A binder for this site on a bacterial ACT domain-containing protein has to cover a chemically mixed surface. Exposed strands and loops place tyrosine rings beside acidic and basic side chains, so a helix lying across them must provide nonpolar cover while leaving polar groups with partners.

The target sequence is: MSFSVRRVRYYYVRLEDKPGRGYELLARLASEDINLLAFSVVPYGSMVELTIFPENEAGFAAALAKHGIQISVPQHAFLIQGDDRLGALAEIHKALFDAGVNIYASSGVTDGLGHFGYIIYIKESDHAAASRALGIVS

The starting binder, a 63-residue minibinder that meets the target with two helices, is: SREERIRQFEREAEQLREDFEEAKRHLIKKAGGEDSPEVQARIRFGKTRMENHIESLRDYLLN

Co-folded model of the target and the binder:
């Protein structure tokens, strides 16, 4: 199989839009040996909003709570990983299109060594249909 | 109790809506208006994220 698809959890964190706040959060996660599948930052009013995908959720909430950082309730997205980006994207988009499922946002990267990661965001109400269309159990 | 979780959901969902409206106002002010297709798309995207967040909150608190 040239790619895998998983339903993954992510969390929102809102921080002041000041130098160093994002670094402090990342340094804390690193000190707790918490690795991430993905991480992004966008402006949100006068704040910034981080989206954080912990690789292993054990200890994630506790690590942030130690430093007074509040996280959202769990959010869900779909993570695609593989080594044939164009073929995987075509199959996934066709499957979702055939199921009538809309993707409202996506993000993708490659490691430059022939592997890729791609995250797709779908309305929570469509996740059951998306999971069936993509052949995901649970 | 379930009644307390429903009230918590309603309070937190309203807070999320207010946060979005504030972020929307900030975006419009910074952009100098809301006429451009780019600003409209960002507003629509932010609204979709907020609505999804509220749905996740409902599931977490009430299911």
């Amino acid at each position: 199989m040239s790619f895998s698809v998983r339903r993954v959890r992510y969390y929102y964190v809102r921080l002041e839009d000041k130098p160093g706040r994002g670094y402090e959060l990342l340094a804390r996660l690193a000190s707790e040996d918490i690795n991430l599948l993905a991480f992004s930052v966008v402006p949100y009013g006068s704040m910034v909003e981080l989206t954080i995908f912990p690789e292993n959720e054990a200890g994630f909430a506790a690590a942030l709570a130690k430093h007074g950082i509040q996280i959202s309730v769990p959010q869900h997205a779909f993570l695609i990983q593989g080594d044939d980006r164009l073929g995987a994207l075509a199959e996934i988009h066709k499957a979702l299109f055939d199921a009538g499922v809309n993707i409202y946002a996506s993000s993708g990267v490659t490691d430059g060594l022939g592997h890729f990661g791609y995250i797709i965001y779908i309305k929570e109400s469509d996740h059951a249909a998306a999971s069936r269309a993509l052949g995901i159990v649970s | 109790s379930r009644e307390e979780r429903i009230r918590q959901f309603e309070r937190e969902a309203e807070q999320l809506r207010e946060d979005f409206e504030e972020a929307k106002r900030h975006l419009i002010k910074k952009a100098g208006g809301e006429d451009s297709p780019e600003v409209q798309a960002r507003i629509r995207f932010g609204k979709t994220r907020m609505e999804n967040h509220i749905e996740s909150l409902r599931d977490y608190l009430l299911n």

All structures and binding changes here come from computer prediction, not from laboratory measurement. Each candidate is built on the working design, the best so far, and compared with it.

## Positions 26 and 56

What does His26Ala + Ser56Asn do? The pair is predicted to be harmless, ranking about level with the start. On the first helix, alanine gives up histidine's hydrogen bond to the backbone of target Gly45. On the second, asparagine keeps serine's bond to target Gln75 and adds one to target Glu124. The loss and gain may cancel, or neither may matter much. The start remains the working design.

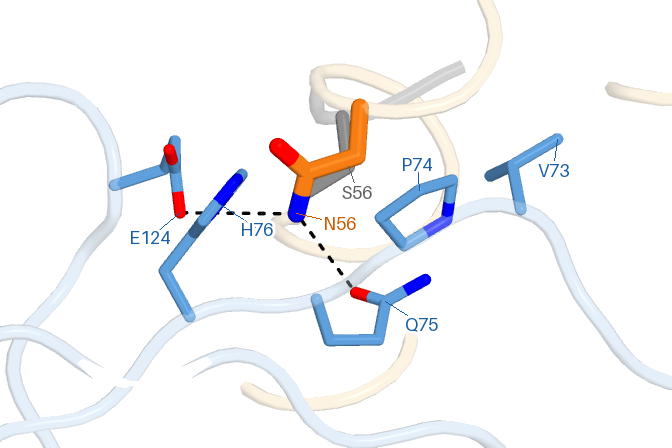
Ser56Asn, with the old side chain in gray, the new one in orange, and target residues including Gln75 and Glu124 in blue. In every panel, a dashed line is a polar contact in that particular model; the description keeps to bonds found in a majority of the models.

## Positions 16 and 49

How does Leu16Phe + Arg49Met fare? It ranks far lower. Binder Leu16 only grazes target Arg14, whereas binder Arg49 rests on target Tyr12 and forms a salt bridge with target Glu49. Methionine is long but uncharged, so it cannot supply that bridge. This is a plausible cause, though the model finds no reliable arrangement to inspect.

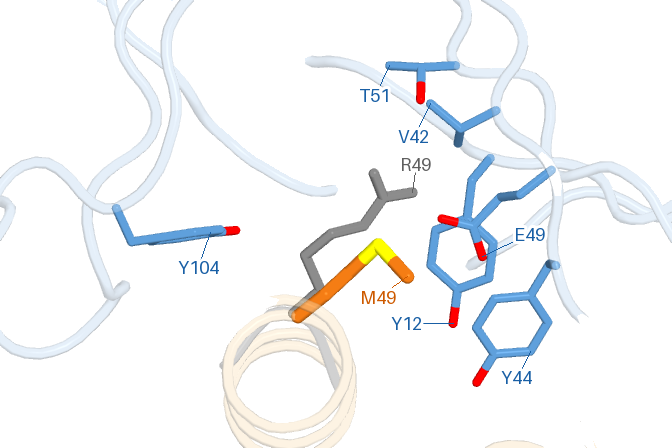
Arg49Met, with target Tyr12, Glu49 and Tyr104.

## Positions 16 and 55

What about Leu16Phe + Glu55Tyr? The predicted effect is negative. Phenylalanine makes as little contact with target Arg14 as leucine does. Tyrosine keeps the glutamate's contact with target Glu124 and extends to target Ser125. These contacts do not explain the decline.

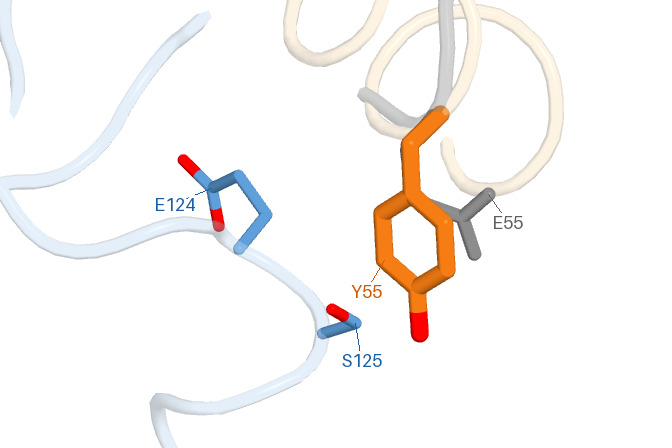
Glu55Tyr, with target Glu124 and Ser125.

## Positions 48 and 49

Where does Thr48Phe + Arg49Gln rank? Far below the working design. Threonine lies against target Tyr104, and the larger ring also reaches target Tyr121, Ile122 and Lys123. Glutamine hydrogen-bonds to target Tyr12 but loses the salt bridge. Either the missing charge or the added bulk could be responsible.

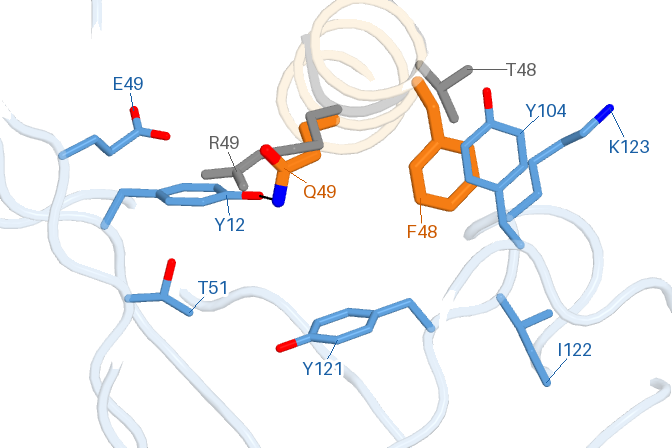
Thr48Phe + Arg49Gln, with target Tyr12, Glu49, Tyr104 and Lys123.

## Positions 48 and 53

How does the complex respond to Thr48Ser + His53Asn? The pair is predicted to destabilize it. Serine still touches target Tyr104. Asparagine gains a hydrogen bond to target Tyr12 but gives up histidine's contact with target Gln75, and binder Asn52 loses touch with target Lys123. Two smaller side chains may simply fill the interface less well.

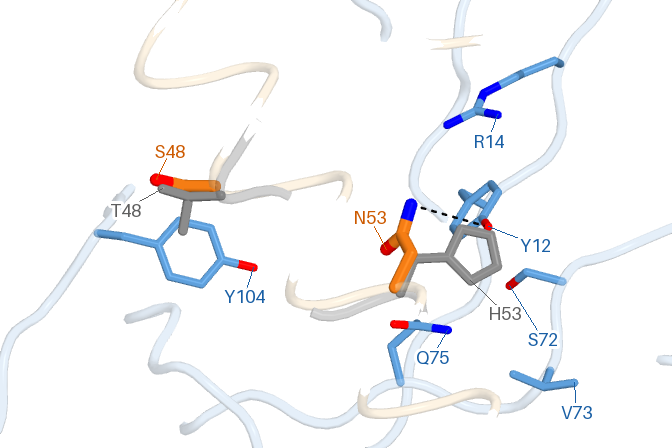
Thr48Ser + His53Asn, with target Tyr12, Gln75 and Tyr104.

## Positions 49 and 57

What follows from Arg49His + Leu57Phe? The predicted effect is strongly negative, and the binder's placement becomes uncertain. Histidine is shorter than arginine and mostly neutral, a poor substitute opposite target Glu49. Phenylalanine may also be too large where leucine sits against target Val73.

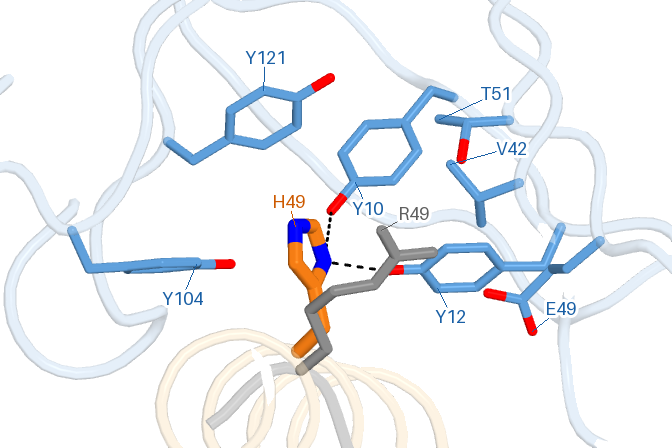
Arg49His, with target Tyr12, Glu49 and Thr51.

## Positions 23 and 49

And Ala23Tyr + Arg49Phe? This candidate ranks much lower, with no dependable model of the complex. Binder Ala23 lies against target Tyr44, where a ring might not fit. Phenylalanine could in principle stack on target Tyr12, but it offers no charge to target Glu49.

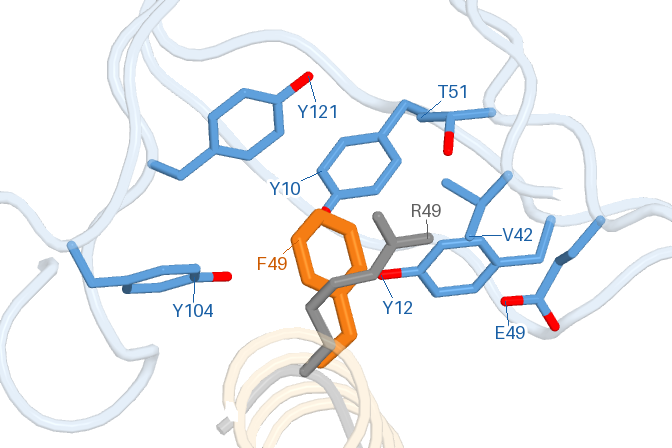
Arg49Phe, with target Tyr10, Tyr12 and Glu49.

## Positions 52 and 56

What is the effect of Asn52Arg + Ser56Pro? It is predicted to be very harmful. Binder Asn52 hydrogen-bonds to target Tyr104 and the backbone of target Glu124, a geometry that the much longer arginine is unlikely to reproduce. Proline removes serine's hydroxyl and tends to disrupt helices. Without a credible pose, both explanations remain guesses.

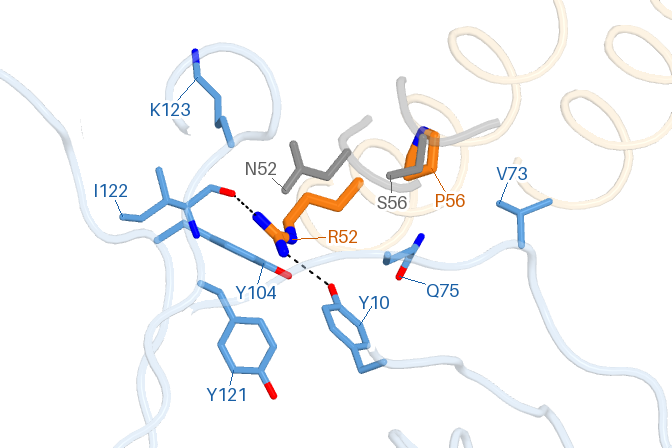
Asn52Arg + Ser56Pro, with target Gln75, Tyr104 and Lys123.

## Positions 49 and 56

How does Arg49Lys + Ser56Ala compare? It ranks higher and becomes the working design. Lysine preserves both the contact with target Tyr12 and the salt bridge to target Glu49. Alanine trades serine's hydrogen bond for packing against target Gln75 and Glu124, while binder His26 now also touches target Ser46. Alanine's preference for helices may contribute, but neither replacement is tested alone.

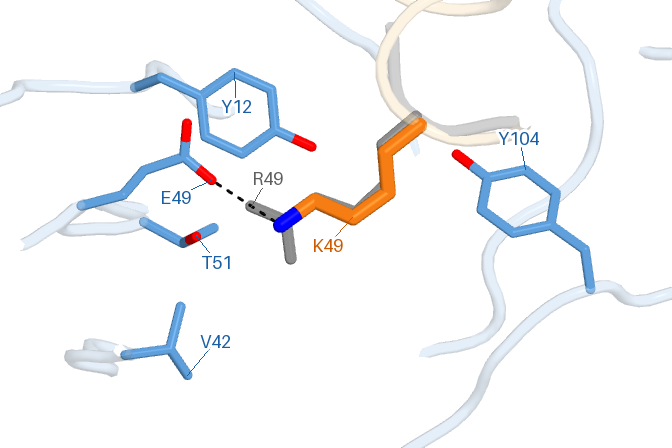
Arg49Lys, with target Tyr12, Val42 and Glu49.

## Positions 49 and 52

What happens with Lys49Tyr + Asn52Tyr? The pair is predicted to destabilize the complex severely, leaving no trustworthy pose. Rings replace both the charge facing target Glu49 and the compact amide bonded to target Tyr104 and Glu124. Tyrosine's hydroxyl probably cannot stand in for these interactions.

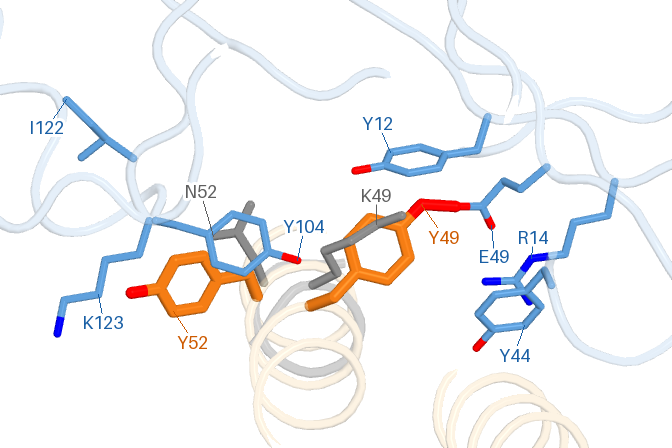
Lys49Tyr + Asn52Tyr, with target Tyr12, Glu49 and Tyr104.

## Positions 19 and 48

Where does Asp19Pro + Thr48Phe land? Far lower in the ranking. Proline loses aspartate's salt bridge to target Arg14 and may distort the first helix. Phenylalanine again spreads toward target Ile122 and Lys123, while binder Asn52 loses its hydrogen bond to target Tyr104. The ring may be crowding a useful polar contact.

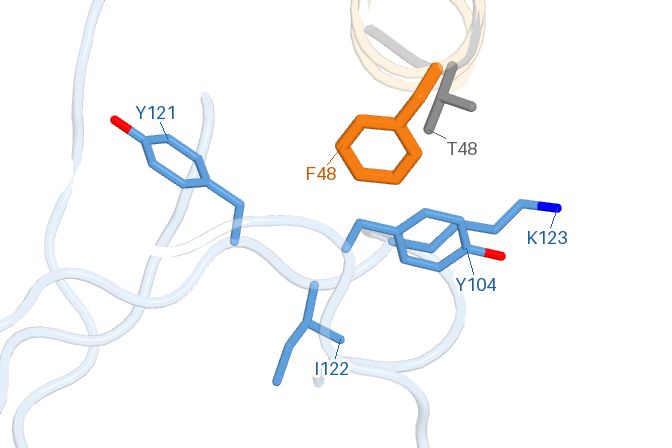
Thr48Phe, with target Tyr104, Ile122 and Lys123.

## Positions 49 and 60

What comes of Lys49Arg + Tyr60Glu? The predicted effect is negative. Arginine keeps the salt bridge and adds a hydrogen bond to target Tyr12. Glutamate still touches target Val73 and Pro74, but a carboxylate should suit these nonpolar residues less than a ring does. The return to arginine could also share the cost.

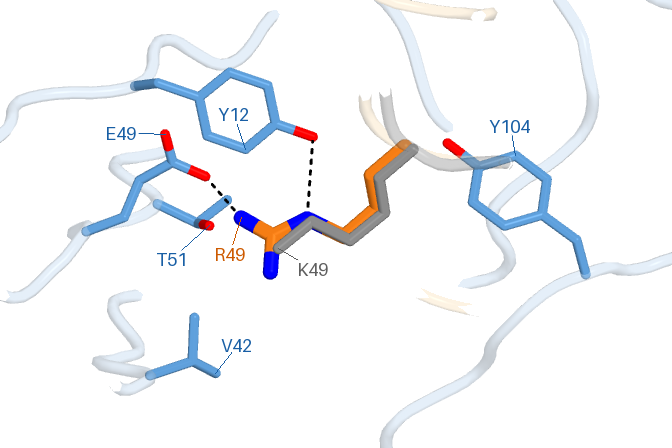
Lys49Arg, with target Tyr12, Glu49 and Thr51.

## Positions 52 and 60

How does Asn52Leu + Tyr60Val perform? It is predicted to be strongly harmful. Leucine is close to asparagine in size and still touches target Tyr104, but it cannot make the amide's hydrogen bonds. Valine reaches target Val73 but no longer Pro74. Binder Ala56 also loses contact with target Glu124, suggesting a looser fit along the second helix.

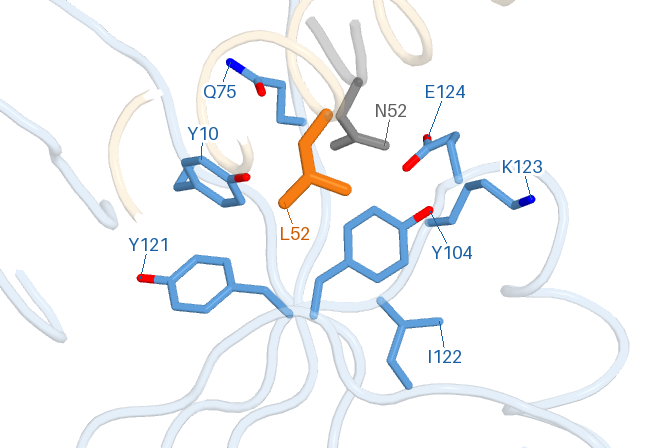
Asn52Leu, with target Tyr104, Lys123 and Glu124.

## Positions 19 and 26

What does Asp19Ser + His26Tyr bring? The pair is predicted to stabilize the complex, and both replacements enter the working design. Serine exchanges the salt bridge with target Arg14 for hydrogen bonds to target Arg14 and Tyr44, and the backbone of binder Phe20 also bonds to that tyrosine. Binder Tyr26 covers target Gly45 and Ser46, as histidine did. Together they may seat the first helix more snugly.

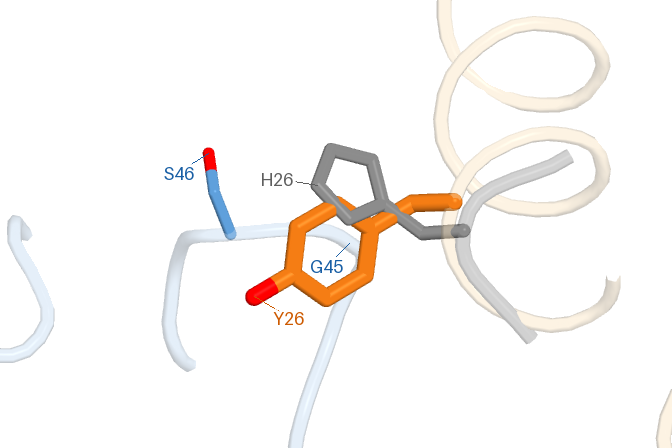
His26Tyr, with target Gly45 and Ser46.

## Positions 53 and 56

How does His53Lys + Ala56Tyr rank? Lower than the working design. Lysine forms a salt bridge with target Glu49 but also approaches the positive charge of target Arg14. Tyrosine adds hydrogen bonds to target His127 and the backbone of target His76. Meanwhile, binder Glu55 ends up close to target Glu124, and binder Phe20 and Thr48 lose their contacts with target Tyr44 and Tyr104, respectively. Repulsion and a shifted fit may outweigh the new bonds.

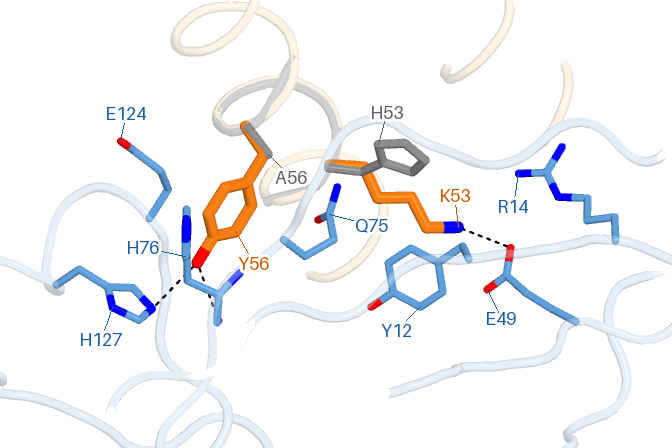
His53Lys + Ala56Tyr, with target Arg14, Glu49, His76 and His127.

## Positions 20 and 45

What about Phe20Tyr + Phe45Leu? This pair is predicted to be helpful and is carried forward. Tyrosine retains the backbone hydrogen bond to target Tyr44, while leucine only brushes target Tyr104 and Ala105, where phenylalanine made fuller contact. Nothing gained at the interface accounts for the improvement, so a change in the binder's own packing is one possibility.

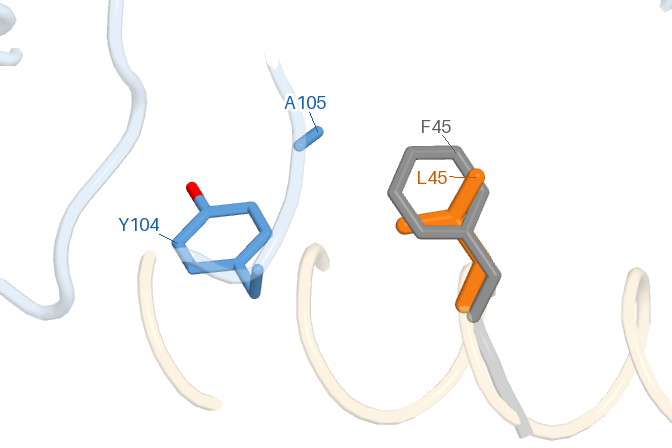
Phe45Leu, with target Tyr104 and Ala105.

## The design and its target

That last candidate is the best overall, ranking far above the start with a confidently predicted interface. It carries Asp19Ser + Phe20Tyr + His26Tyr + Phe45Leu + Arg49Lys + Ser56Ala.

Its sequence is: SREERIRQFEREAEQLRESYEEAKRYLIKKAGGEDSPEVQARIRLGKTKMENHIEALRDYLLN

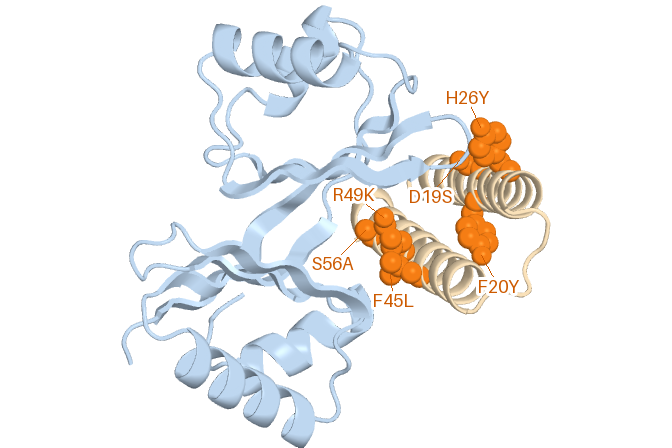
The final complex, with the target in pale blue, the binder in pale orange, and side chains that differ from the start as orange spheres.

Because replacements come in pairs, the lessons for individual positions are inferences. On the binder's second helix, the predictions favor a long, positively charged side chain at 49, lying on target Tyr12 and pairing with target Glu49. They also favor asparagine at 52, bonded to target Tyr104 and the Glu124 backbone. Every candidate that removes either feature ranks far lower. Around these, the preferred combination has threonine at 48, histidine at 53 and a small alanine at 56, with Leu57 and Tyr60 covering the target's Val73 and Pro74 patch.

On the first helix, the predictions favor serine at 19 between target Arg14 and Tyr44, alanine at 23 against Tyr44, and tyrosine at 26 over the target's Gly45 loop. They argue against prolines in either helix, rings at binder positions 48, 49 and 52, and probably like charges beside target Arg14 or Glu124, although the final design still has its Asp59 near the latter. Well-matched polar groups appear to matter more here than added bulk.